# Shaping a minibinder for a Chitiniphilus universal stress protein

The target is a universal stress protein from Chitiniphilus, or possibly one domain of it.

Target sequence: MLKILVPVDGSENAKRALAHVIELTQSGLPLQVHLLNVQSPLQSKISLNAIASQATLDAYFHELGDEALAAGLALLNQARVPYQYSVEFGPPAKTIVDEAQKRGCHRIVMGTRGFGLISNLVVGSIAYQVVHLSTLPVTLVQ

The site combines a strand (V138 to V141) and the terminal Q142 with a helix carrying Y128, V131 and H132, plus loop residues T112 and V123. The 65-residue binder pairs its third strand with the target's strand and lays its helix alongside.

Starting binder: MSDEAEFTITLEGEDGSTAELVVSISPKSPNEALTFHLPDGNADLSDDELRKAIEQLFEWAKKKR

Predicted structure:
Amino acid sequence: MLKILVPVDGSENAKRALAHVIELTQSGLPLQVHLLNVQSPLQSKISLNAIASQATLDAYFHELGDEALAAGLALLNQARVPYQYSVEFGPPAKTIVDEAQKRGCHRIVMGTRGFGLISNLVVGSIAYQVVHLSTLPVTLVQ
Amino acid sequence: MSDEAEFTITLEGEDGSTAELVVSISPKSPNEALTFHLPDGNADLSDDELRKAIEQLFEWAKKKR
Repeated sequence: MLKILVPVDGSENAKRALAHVIELTQSGLPLQVHLLNVQSPLQSKISLNAIASQATLDAYFHELGDEALAAGLALLNQARVPYQYSVEFGPPAKTIVDEAQKRGCHRIVMGTRGFGLISNLVVGSIAYQVVHLSTLPVTLVQ
Repeated sequence: MSDEAEFTITLEGEDGSTAELVVSISPKSPNEALTFHLPDGNADLSDDELRKAIEQLFEWAKKKR
């Protein structure tokens, strides 16, 4: 059984990447999905560390991660695809690759870009960093 | 996956070393999804060279229909 890591950030491109994997399951391939969101606390709120406990910050970032996962979980449930999910903290590309290894994934499938006002970029920095760092095949979906 | 077409591109690193990028194309939608793999592990490539190669491959795939 193939285990595929799919990182999502709440964007439409991430949903298309997940849809690509779901289409593979509909062709009869036995596979399962690990749906992953990566949170970067320094990018979100710098001042939160000064005024909040670590437990409070962890809960806050897990809630943001759950929100980013929500549409993907709904798609997986509707398609009856077996899955696990997690929210992890750290630099996105390294965290994606490390989680794929930790979970015994065989492939990473992700979008070419995330949210962006930079409309001319074909491939975002996280995507090619994952290809560069990964020991697994990486499918980039537009 | 078993139906994917596969080919290899040679990339040059900043120090003149080379790495091979394995590229796989789905026959159903070659311009929508491409699979990339560096089988020799983490070669000493610049991020710019890898990014440019991946971008050129997506543009090439669009022209292939």

All structures and binding effects here are computed rather than measured, and may be mistaken.

Each round makes several replacements in the working design, the best binder so far, so individual effects are hard to separate. Replacements are always in the binder. Residues numbered above 65 belong to the target, and its lower-numbered ones are identified as they appear.

## The binder's helix and central strand

Round 1: what does D47T/F58L do? D47 rests against Y128 and hydrogen-bonds to H132, while F58, farther along the helix, meets T112, L140 and Q142.

Result: The pair is predicted to impair binding severely, leaving no reliable placement on the target. Losing both a carboxylate and an aromatic ring may loosen the helix at either end.

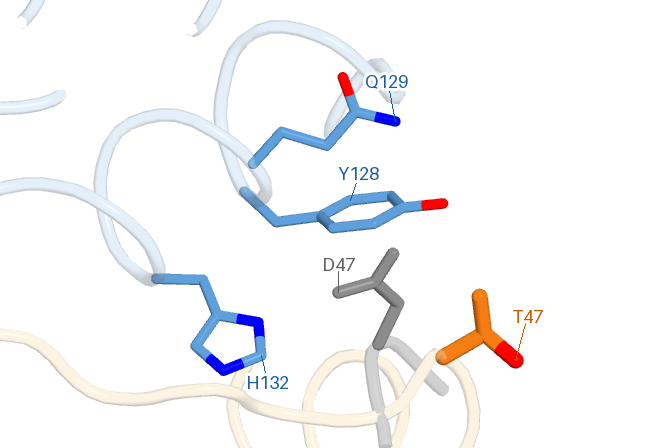
D47T overlaid on the earlier pose near Y128, Q129 and H132, with the old side chain gray, the new one orange and target residues blue. Throughout, dashed lines are the polar contacts of just the one model drawn; some don't hold up in repeat predictions, and the text doesn't count them.

Round 2: how does F36K/L38M/R51K/F58Q fare? The strand's F36 lies against V131 and L140, and its backbone pairs with V138. L38 touches H132, R51 leans on Y128, and F58 contacts L140 and its neighbours.

Result: It scores far below the working design, and its position is uncertain. Polar side chains probably make poor substitutes for phenylalanines on this greasy surface.

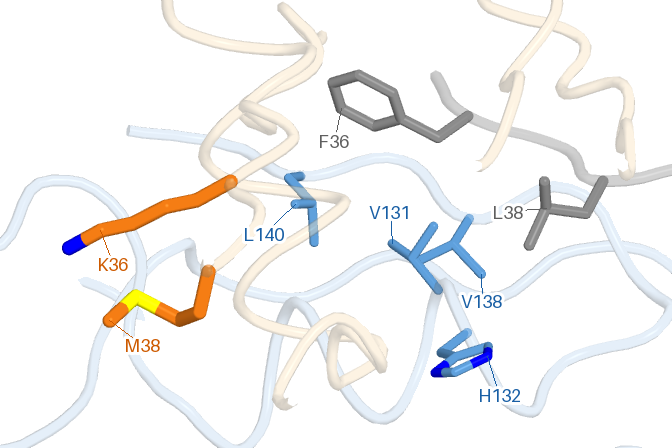
F36K/L38M overlaid on the earlier pose, with V131, H132, V138 and L140.

Round 3: what about E14K/N42R/L50V? E14 has no lasting target contact, N42 grazes H132 and L133, and L50 sits against V131 and H132.

Result: The modelled interaction gets stronger, and this becomes the working design. V50 keeps leucine's partners, R42 also brushes T135, and K14 stays clear. A backbone hydrogen bond to H132 moves from A43 to L45, so a resettled loop may contribute.

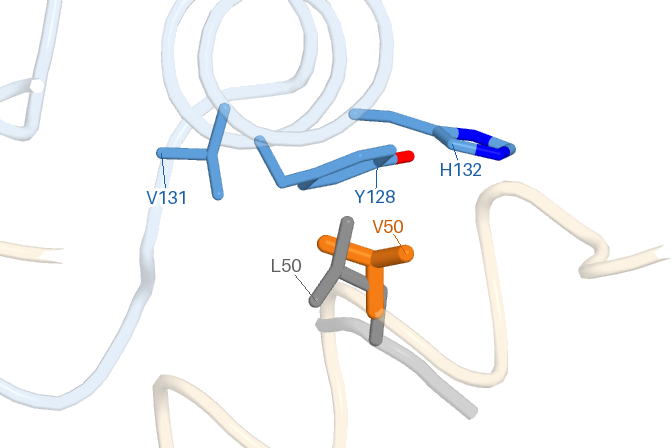
L50V beside Y128, V131 and H132.

## The paired strand and its neighbours

Round 4: where does N31E/T35V/L45A/F58W lead? N31 skims Q142, T35 hydrogen-bonds to T139, L45 meets H132 through side chain and backbone, and F58 lies beside T112 and L140.

Result: Predicted binding falls sharply, with no dependable pose. Valine lacks threonine's hydroxyl, and tryptophan may crowd the space at 58.

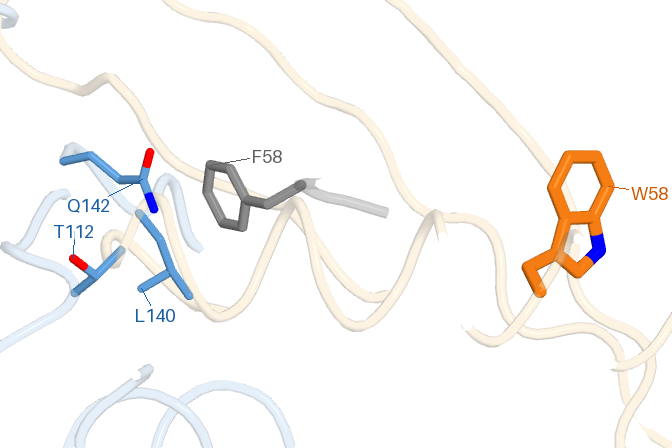
F58W overlaid on the earlier pose, with T112, L140 and Q142.

Round 5: what comes of N31D/A33V/L45V/L57A? N31 lightly touches Q142, A33 contacts V141, L45 lies against H132, and L57 makes no regular target contact.

Result: This set is predicted to improve binding and is carried forward. V33 reaches the target's H20 as well as V141, and V45 retains the backbone bond to H132. D31 and A57 add no contacts. Valine suits strands and covers more surface than alanine, a plausible source of the gain.

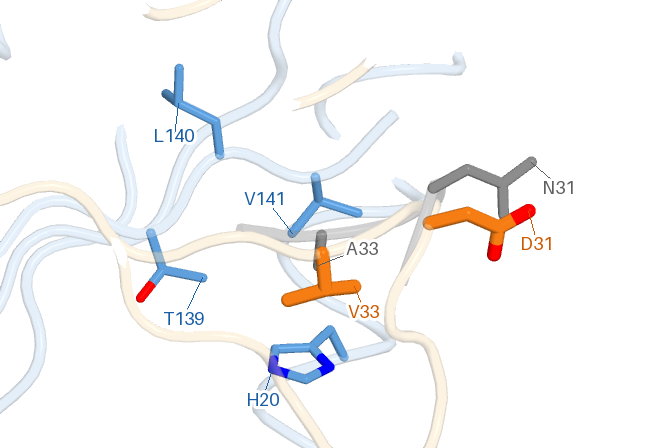
A33V/N31D with target residues H20, T139, L140 and V141.

Round 6: what happens with E32I/T35Y/D47V? E32 forms a backbone hydrogen bond with Q142. The side chains of T35 and D47 bond to T139 and H132 respectively.

Result: The variant scores much lower and cannot be placed with confidence. Valine cannot make aspartate's bond, and tyrosine probably holds its hydroxyl too far out to replace threonine's.

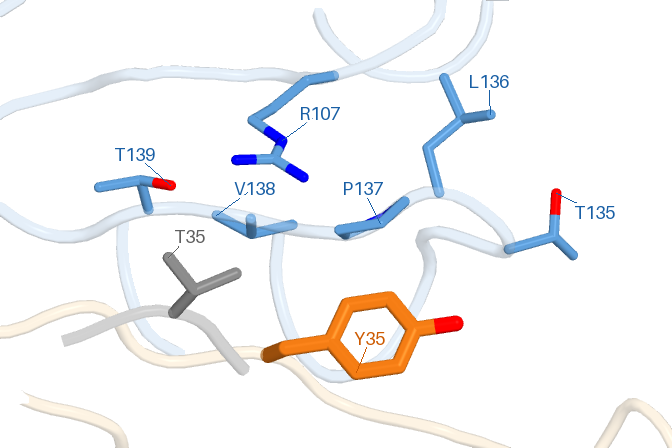
T35Y overlaid on the earlier pose, with R107 and T135 through T139.

Round 7: how does L21F/E32D/R42E compare? L21, on the second strand, just reaches V131. E32 pairs with Q142, and R42 grazes H132.

Result: The modelled interaction gets weaker. F21 meets V131 more fully and D32 adds contact with Q142, but E42 drifts from the target and H37 loses L136. Reversing the charge at 42 may outweigh the added packing.

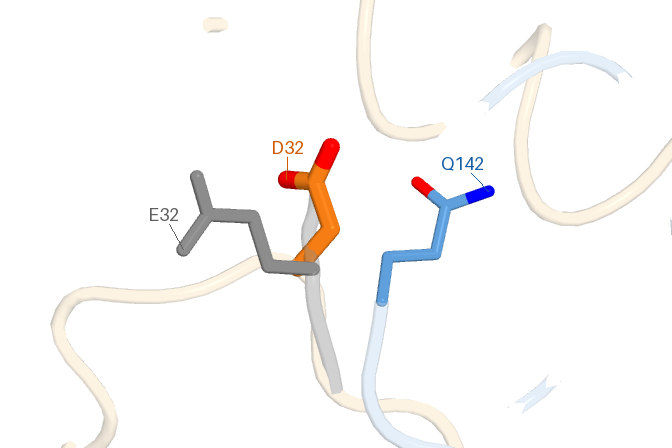
E32D next to Q142.

Round 8: what is the effect of F36G/E59T? F36 spans V131 and L140, whereas E59 has no persistent partner on the target.

Result: A large loss of binding is predicted, with no clear docking position. Glycine is the likelier cause, since it removes the ring and makes the strand more flexible.

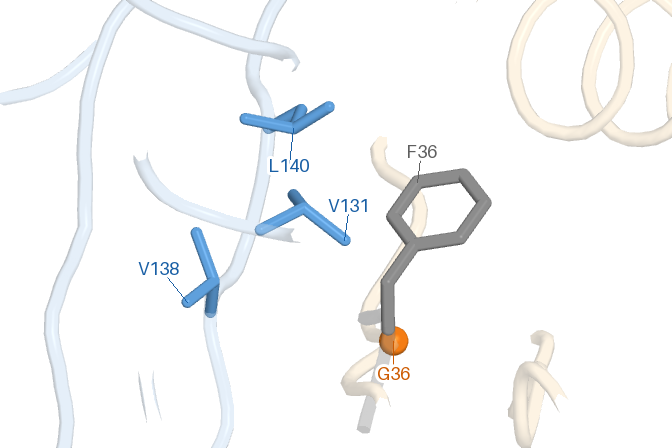
F36G overlaid on V131, V138 and L140.

## The surface from V123 to H132

Round 9: how does E32N/I54L/E55L score? E32 bonds to the Q142 backbone, I54 nestles among V123, Y128, V131 and L140, and E55 rests on V123.

Result: Predicted binding is essentially unchanged, so the working design stays. N32 keeps the bond and adds contact with Q142, L54 gives up only L140, and L55 still meets V123. These positions appear to tolerate modest changes, though effects could cancel.

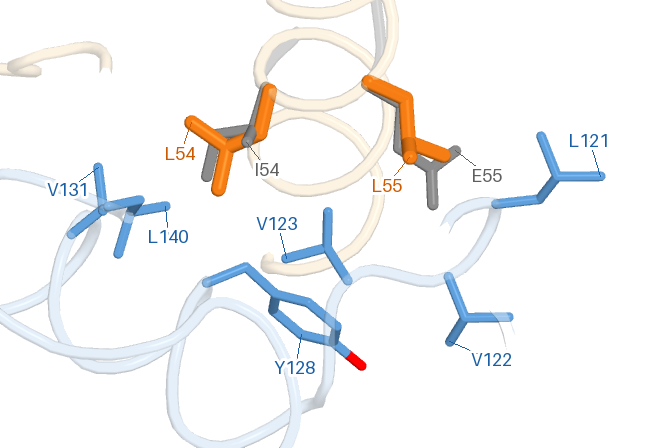
I54L/E55L near V123, Y128, V131 and L140.

Round 10: what follows from E32I/V50A/E59L/K62R? E32 pairs with Q142 and V50 contacts V131 and H132. E59 stays off the target, while K62 brushes L121.

Result: The modelled interaction gets far weaker, and the pose is unresolved. Alanine may be too small at 50, although E32I also featured in round 6's loss.

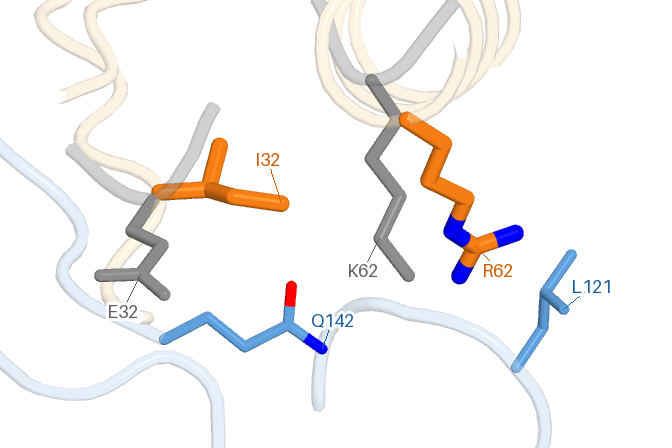
E32I/K62R with L121 and Q142.

Round 11: what does T35L/V50M/E55L bring? T35 touches P137 and bonds to T139, V50 lies against V131 and H132, and E55 meets V123.

Result: It scores below the working design. L35 spreads over P137 to T139 without a hydrogen bond, M50 trades V131 for Y128, and L55 keeps V123. V45 and D47 lose their bonds to H132, and H37 leaves L136. The extra nonpolar surface apparently cannot repay those losses.

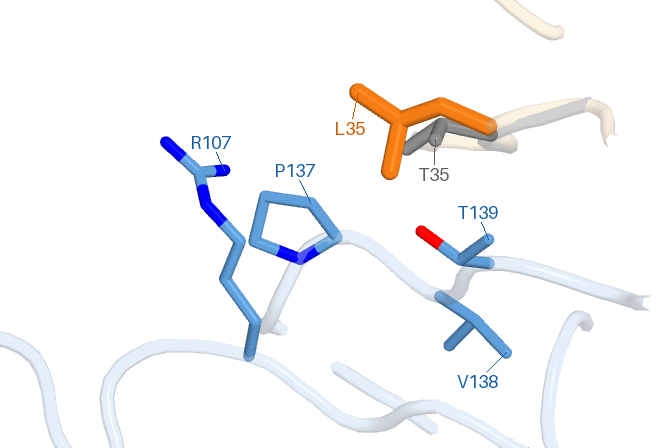
T35L with R107, P137, V138 and T139.

Round 12: how about E32H/L34A/D47E/I54F? The backbones of E32 and L34 pair with Q142 and L140. D47 engages Y128 and H132, and I54 sits between V123, Y128, V131 and L140.

Result: These replacements are predicted to impair binding heavily. A34 keeps its backbone bond, but H32 does not, and E47 merely grazes Q129. F54 gains T112 while leaving V123 and V131. E55 loses V123, and F58 loses T112 and L140, suggesting that the bulky ring displaces the helix.

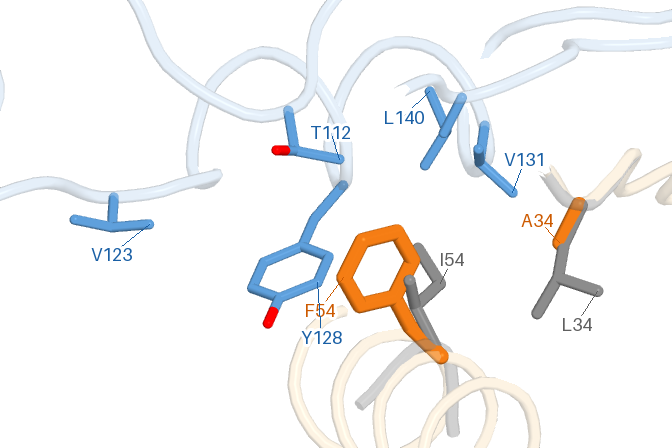
I54F/L34A with T112, V123, Y128, V131 and L140.

## The loop beside H132

Round 13: what does L34H/L38K/V45P/S46A change? L34 pairs with L140. In the loop, L38 touches H132, V45 bonds to it through the backbone, and S46 skims it.

Result: The design scores far lower, without a trustworthy pose. Proline has no backbone NH to donate and may distort the loop, while replacing the leucines could unsettle the binder's fold.

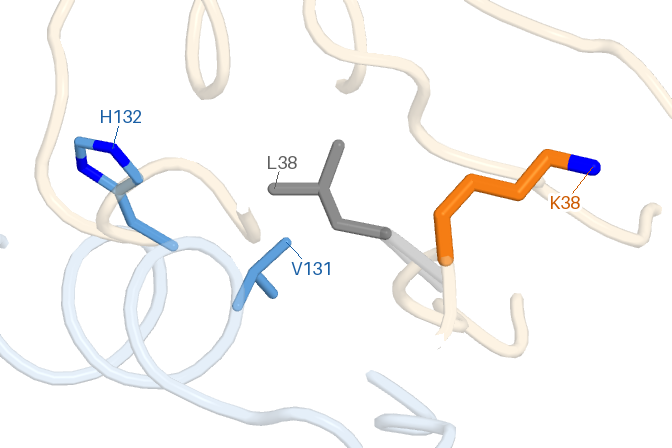
L38K overlaid on the earlier pose beside V131 and H132.

Round 14: how does S24R/V33A/R42S/V50I perform? S24 is away from the interface, V33 contacts the target's H20 and V141, R42 brushes H132, and V50 meets V131 and H132.

Result: The modelled interaction holds about level, and nothing is adopted. I50 adds Y128, while A33 loses the target's H20. S42 still brushes H132 and R24 stays clear. A gain at 50 may offset a loss at 33.

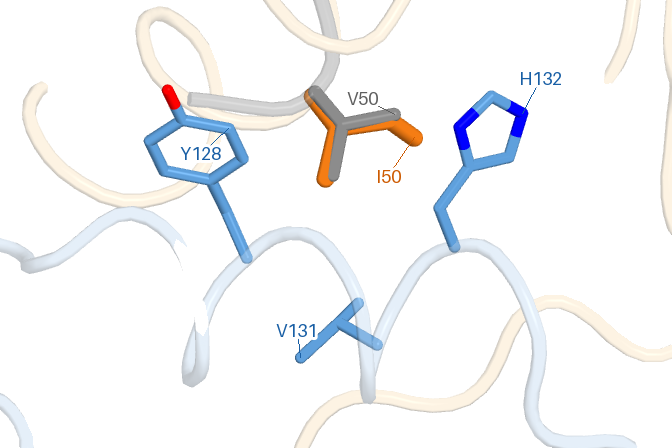
V50I with Y128, V131 and H132.

Round 15: what about D44N/V50I? The loop's D44 has no stable target contact, and V50 rests against V131 and H132.

Result: The pair is predicted to improve binding and becomes the working design. I50 again adds Y128. N44 makes no contact itself, but R42 now hydrogen-bonds to the backbones of H132 and S134, while H37 releases L136 and L38 releases H132. Isoleucine probably fills the space better, and removing the nearby negative charge may free the arginine.

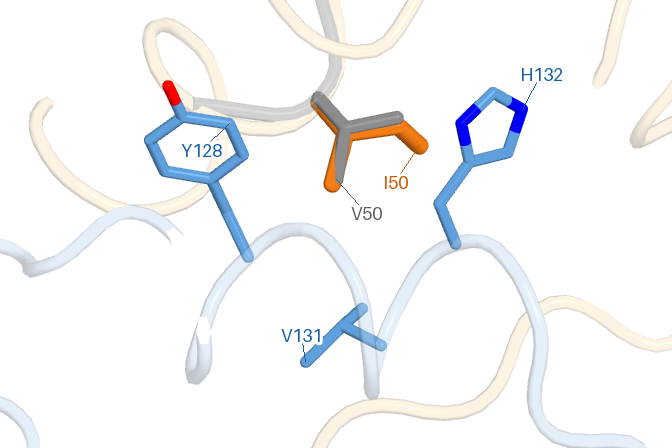
V50I against Y128, V131 and H132.

## The edges of the interface

Round 16: where does S2P/E32I/H37N/I50V land? S2 is off the target and E32 pairs with Q142. H37 bonds to the T135 backbone and touches P137, while I50 spans Y128, V131 and H132.

Result: Well below the working design, by a large computed margin. N37 loses its bond, V50 misses V131, V33 leaves V141, and R42 loses its bonds to H132 and S134. I32 stays paired and P2 remains clear. D31 gains V141 and a salt bridge to the target's R16, and L38 gains T135, suggesting an unfavorable shift of the whole binder.

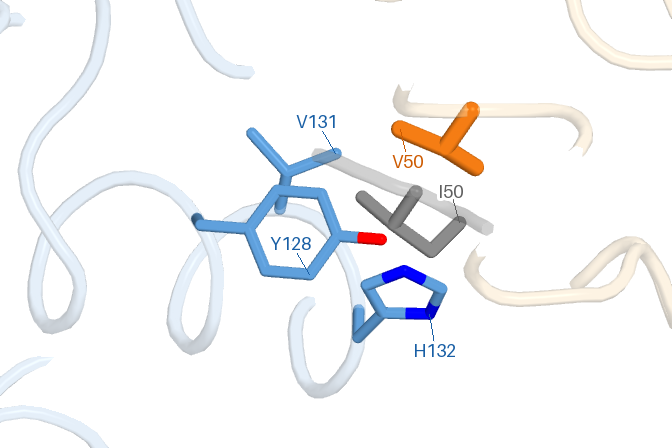
I50V near Y128, V131 and H132.

Round 17: what results from E4L/L21Y/E55K/F58Y? The binder's E4 is outside the interface, L21 grazes V131, E55 touches V123, and F58 meets T112, L140 and Q142.

Result: The modelled interaction gets much weaker. Y21 and Y58 add hydrogen bonds to the V131 and L140 backbones. However, K55 leaves V123 and only skims L121, and R42 loses bonds to H132 and S134. Accommodating the hydroxyls may strain the fit, but the contacts do not fully explain so large a drop.

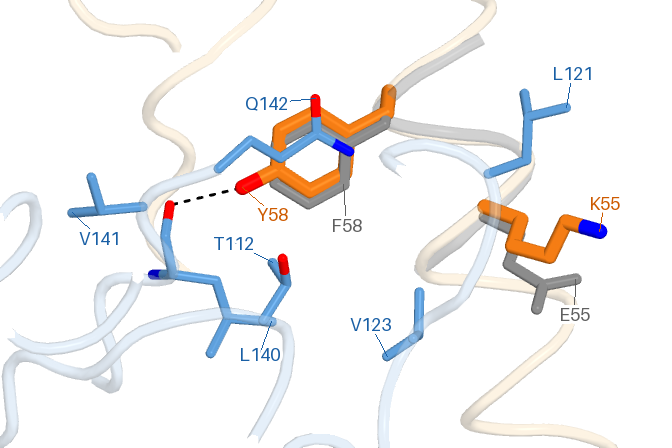
F58Y/E55K with T112, L121, V123, L140 and Q142.

Round 18: how does L21V/V33K/E55V/E59L do? L21 and E59 lightly touch V131 and L121 respectively. V33 contacts the target's H20 and V141, and E55 lies on V123.

Result: Predicted binding drops steeply, and no convincing pose emerges. Lysine may suit valine's nonpolar niche poorly, particularly with the target's positively charged R107 nearby.

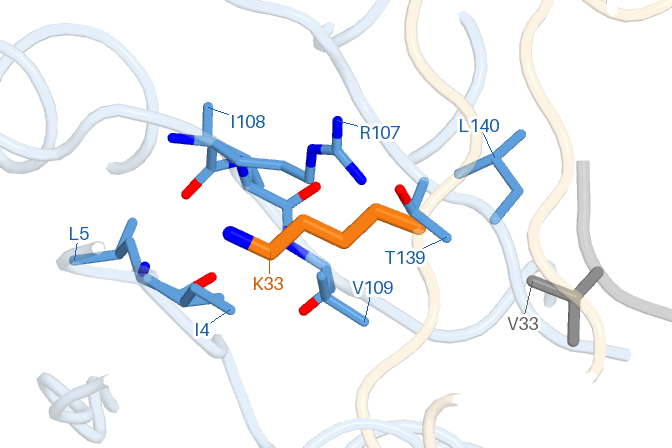
V33K overlaid on the earlier pose, with R107, V109, T139 and L140.

## What this target wants from a binder

The best design comes from round 15 and carries E14K/N31D/A33V/N42R/D44N/L45V/L50I/L57A. It scores far above the start, with a confidently predicted interface.

Final binder: MSDEAEFTITLEGKDGSTAELVVSISPKSPDEVLTFHLPDGRANVSDDEIRKAIEQAFEWAKKKR

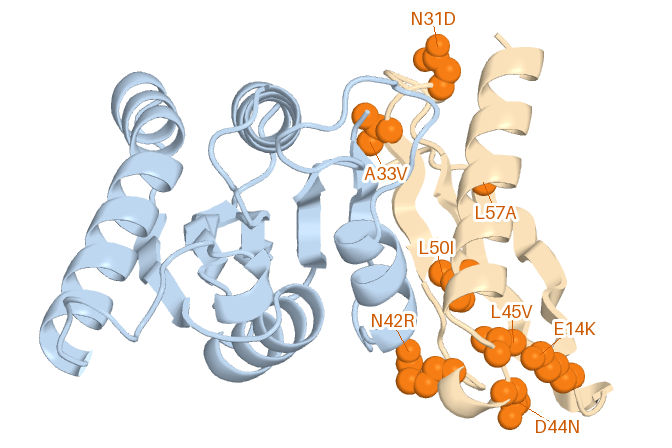
The final complex, with the target pale blue, the binder pale orange and changed side chains as orange spheres.

The predictions favor an intact strand pairing, with binder positions 32, 34 and 36 bonded to Q142, L140 and V138. Along it, they prefer valine at 33, threonine at 35 to bond with T139, and histidine at 37 to reach the T135 backbone.

The nonpolar centre calls for phenylalanine at 36 and 58, isoleucine at 50, and isoleucine or leucine at 54. Every variant replacing either phenylalanine scores far lower, though always with other changes present. Nearby, R51 covers Y128, and glutamate or leucine at 55 covers V123.

Around H132, the models favor aspartate at 47, an available backbone at 45, and arginine at 42 with neutral asparagine at 44.

They argue against charges at nonpolar contacts, glycine in the paired strand, proline at 45, an aromatic ring at 54, and trading the hydrogen bonds at 35 or 47 for hydrophobic bulk. Each of these warnings is an inference from replacements made together.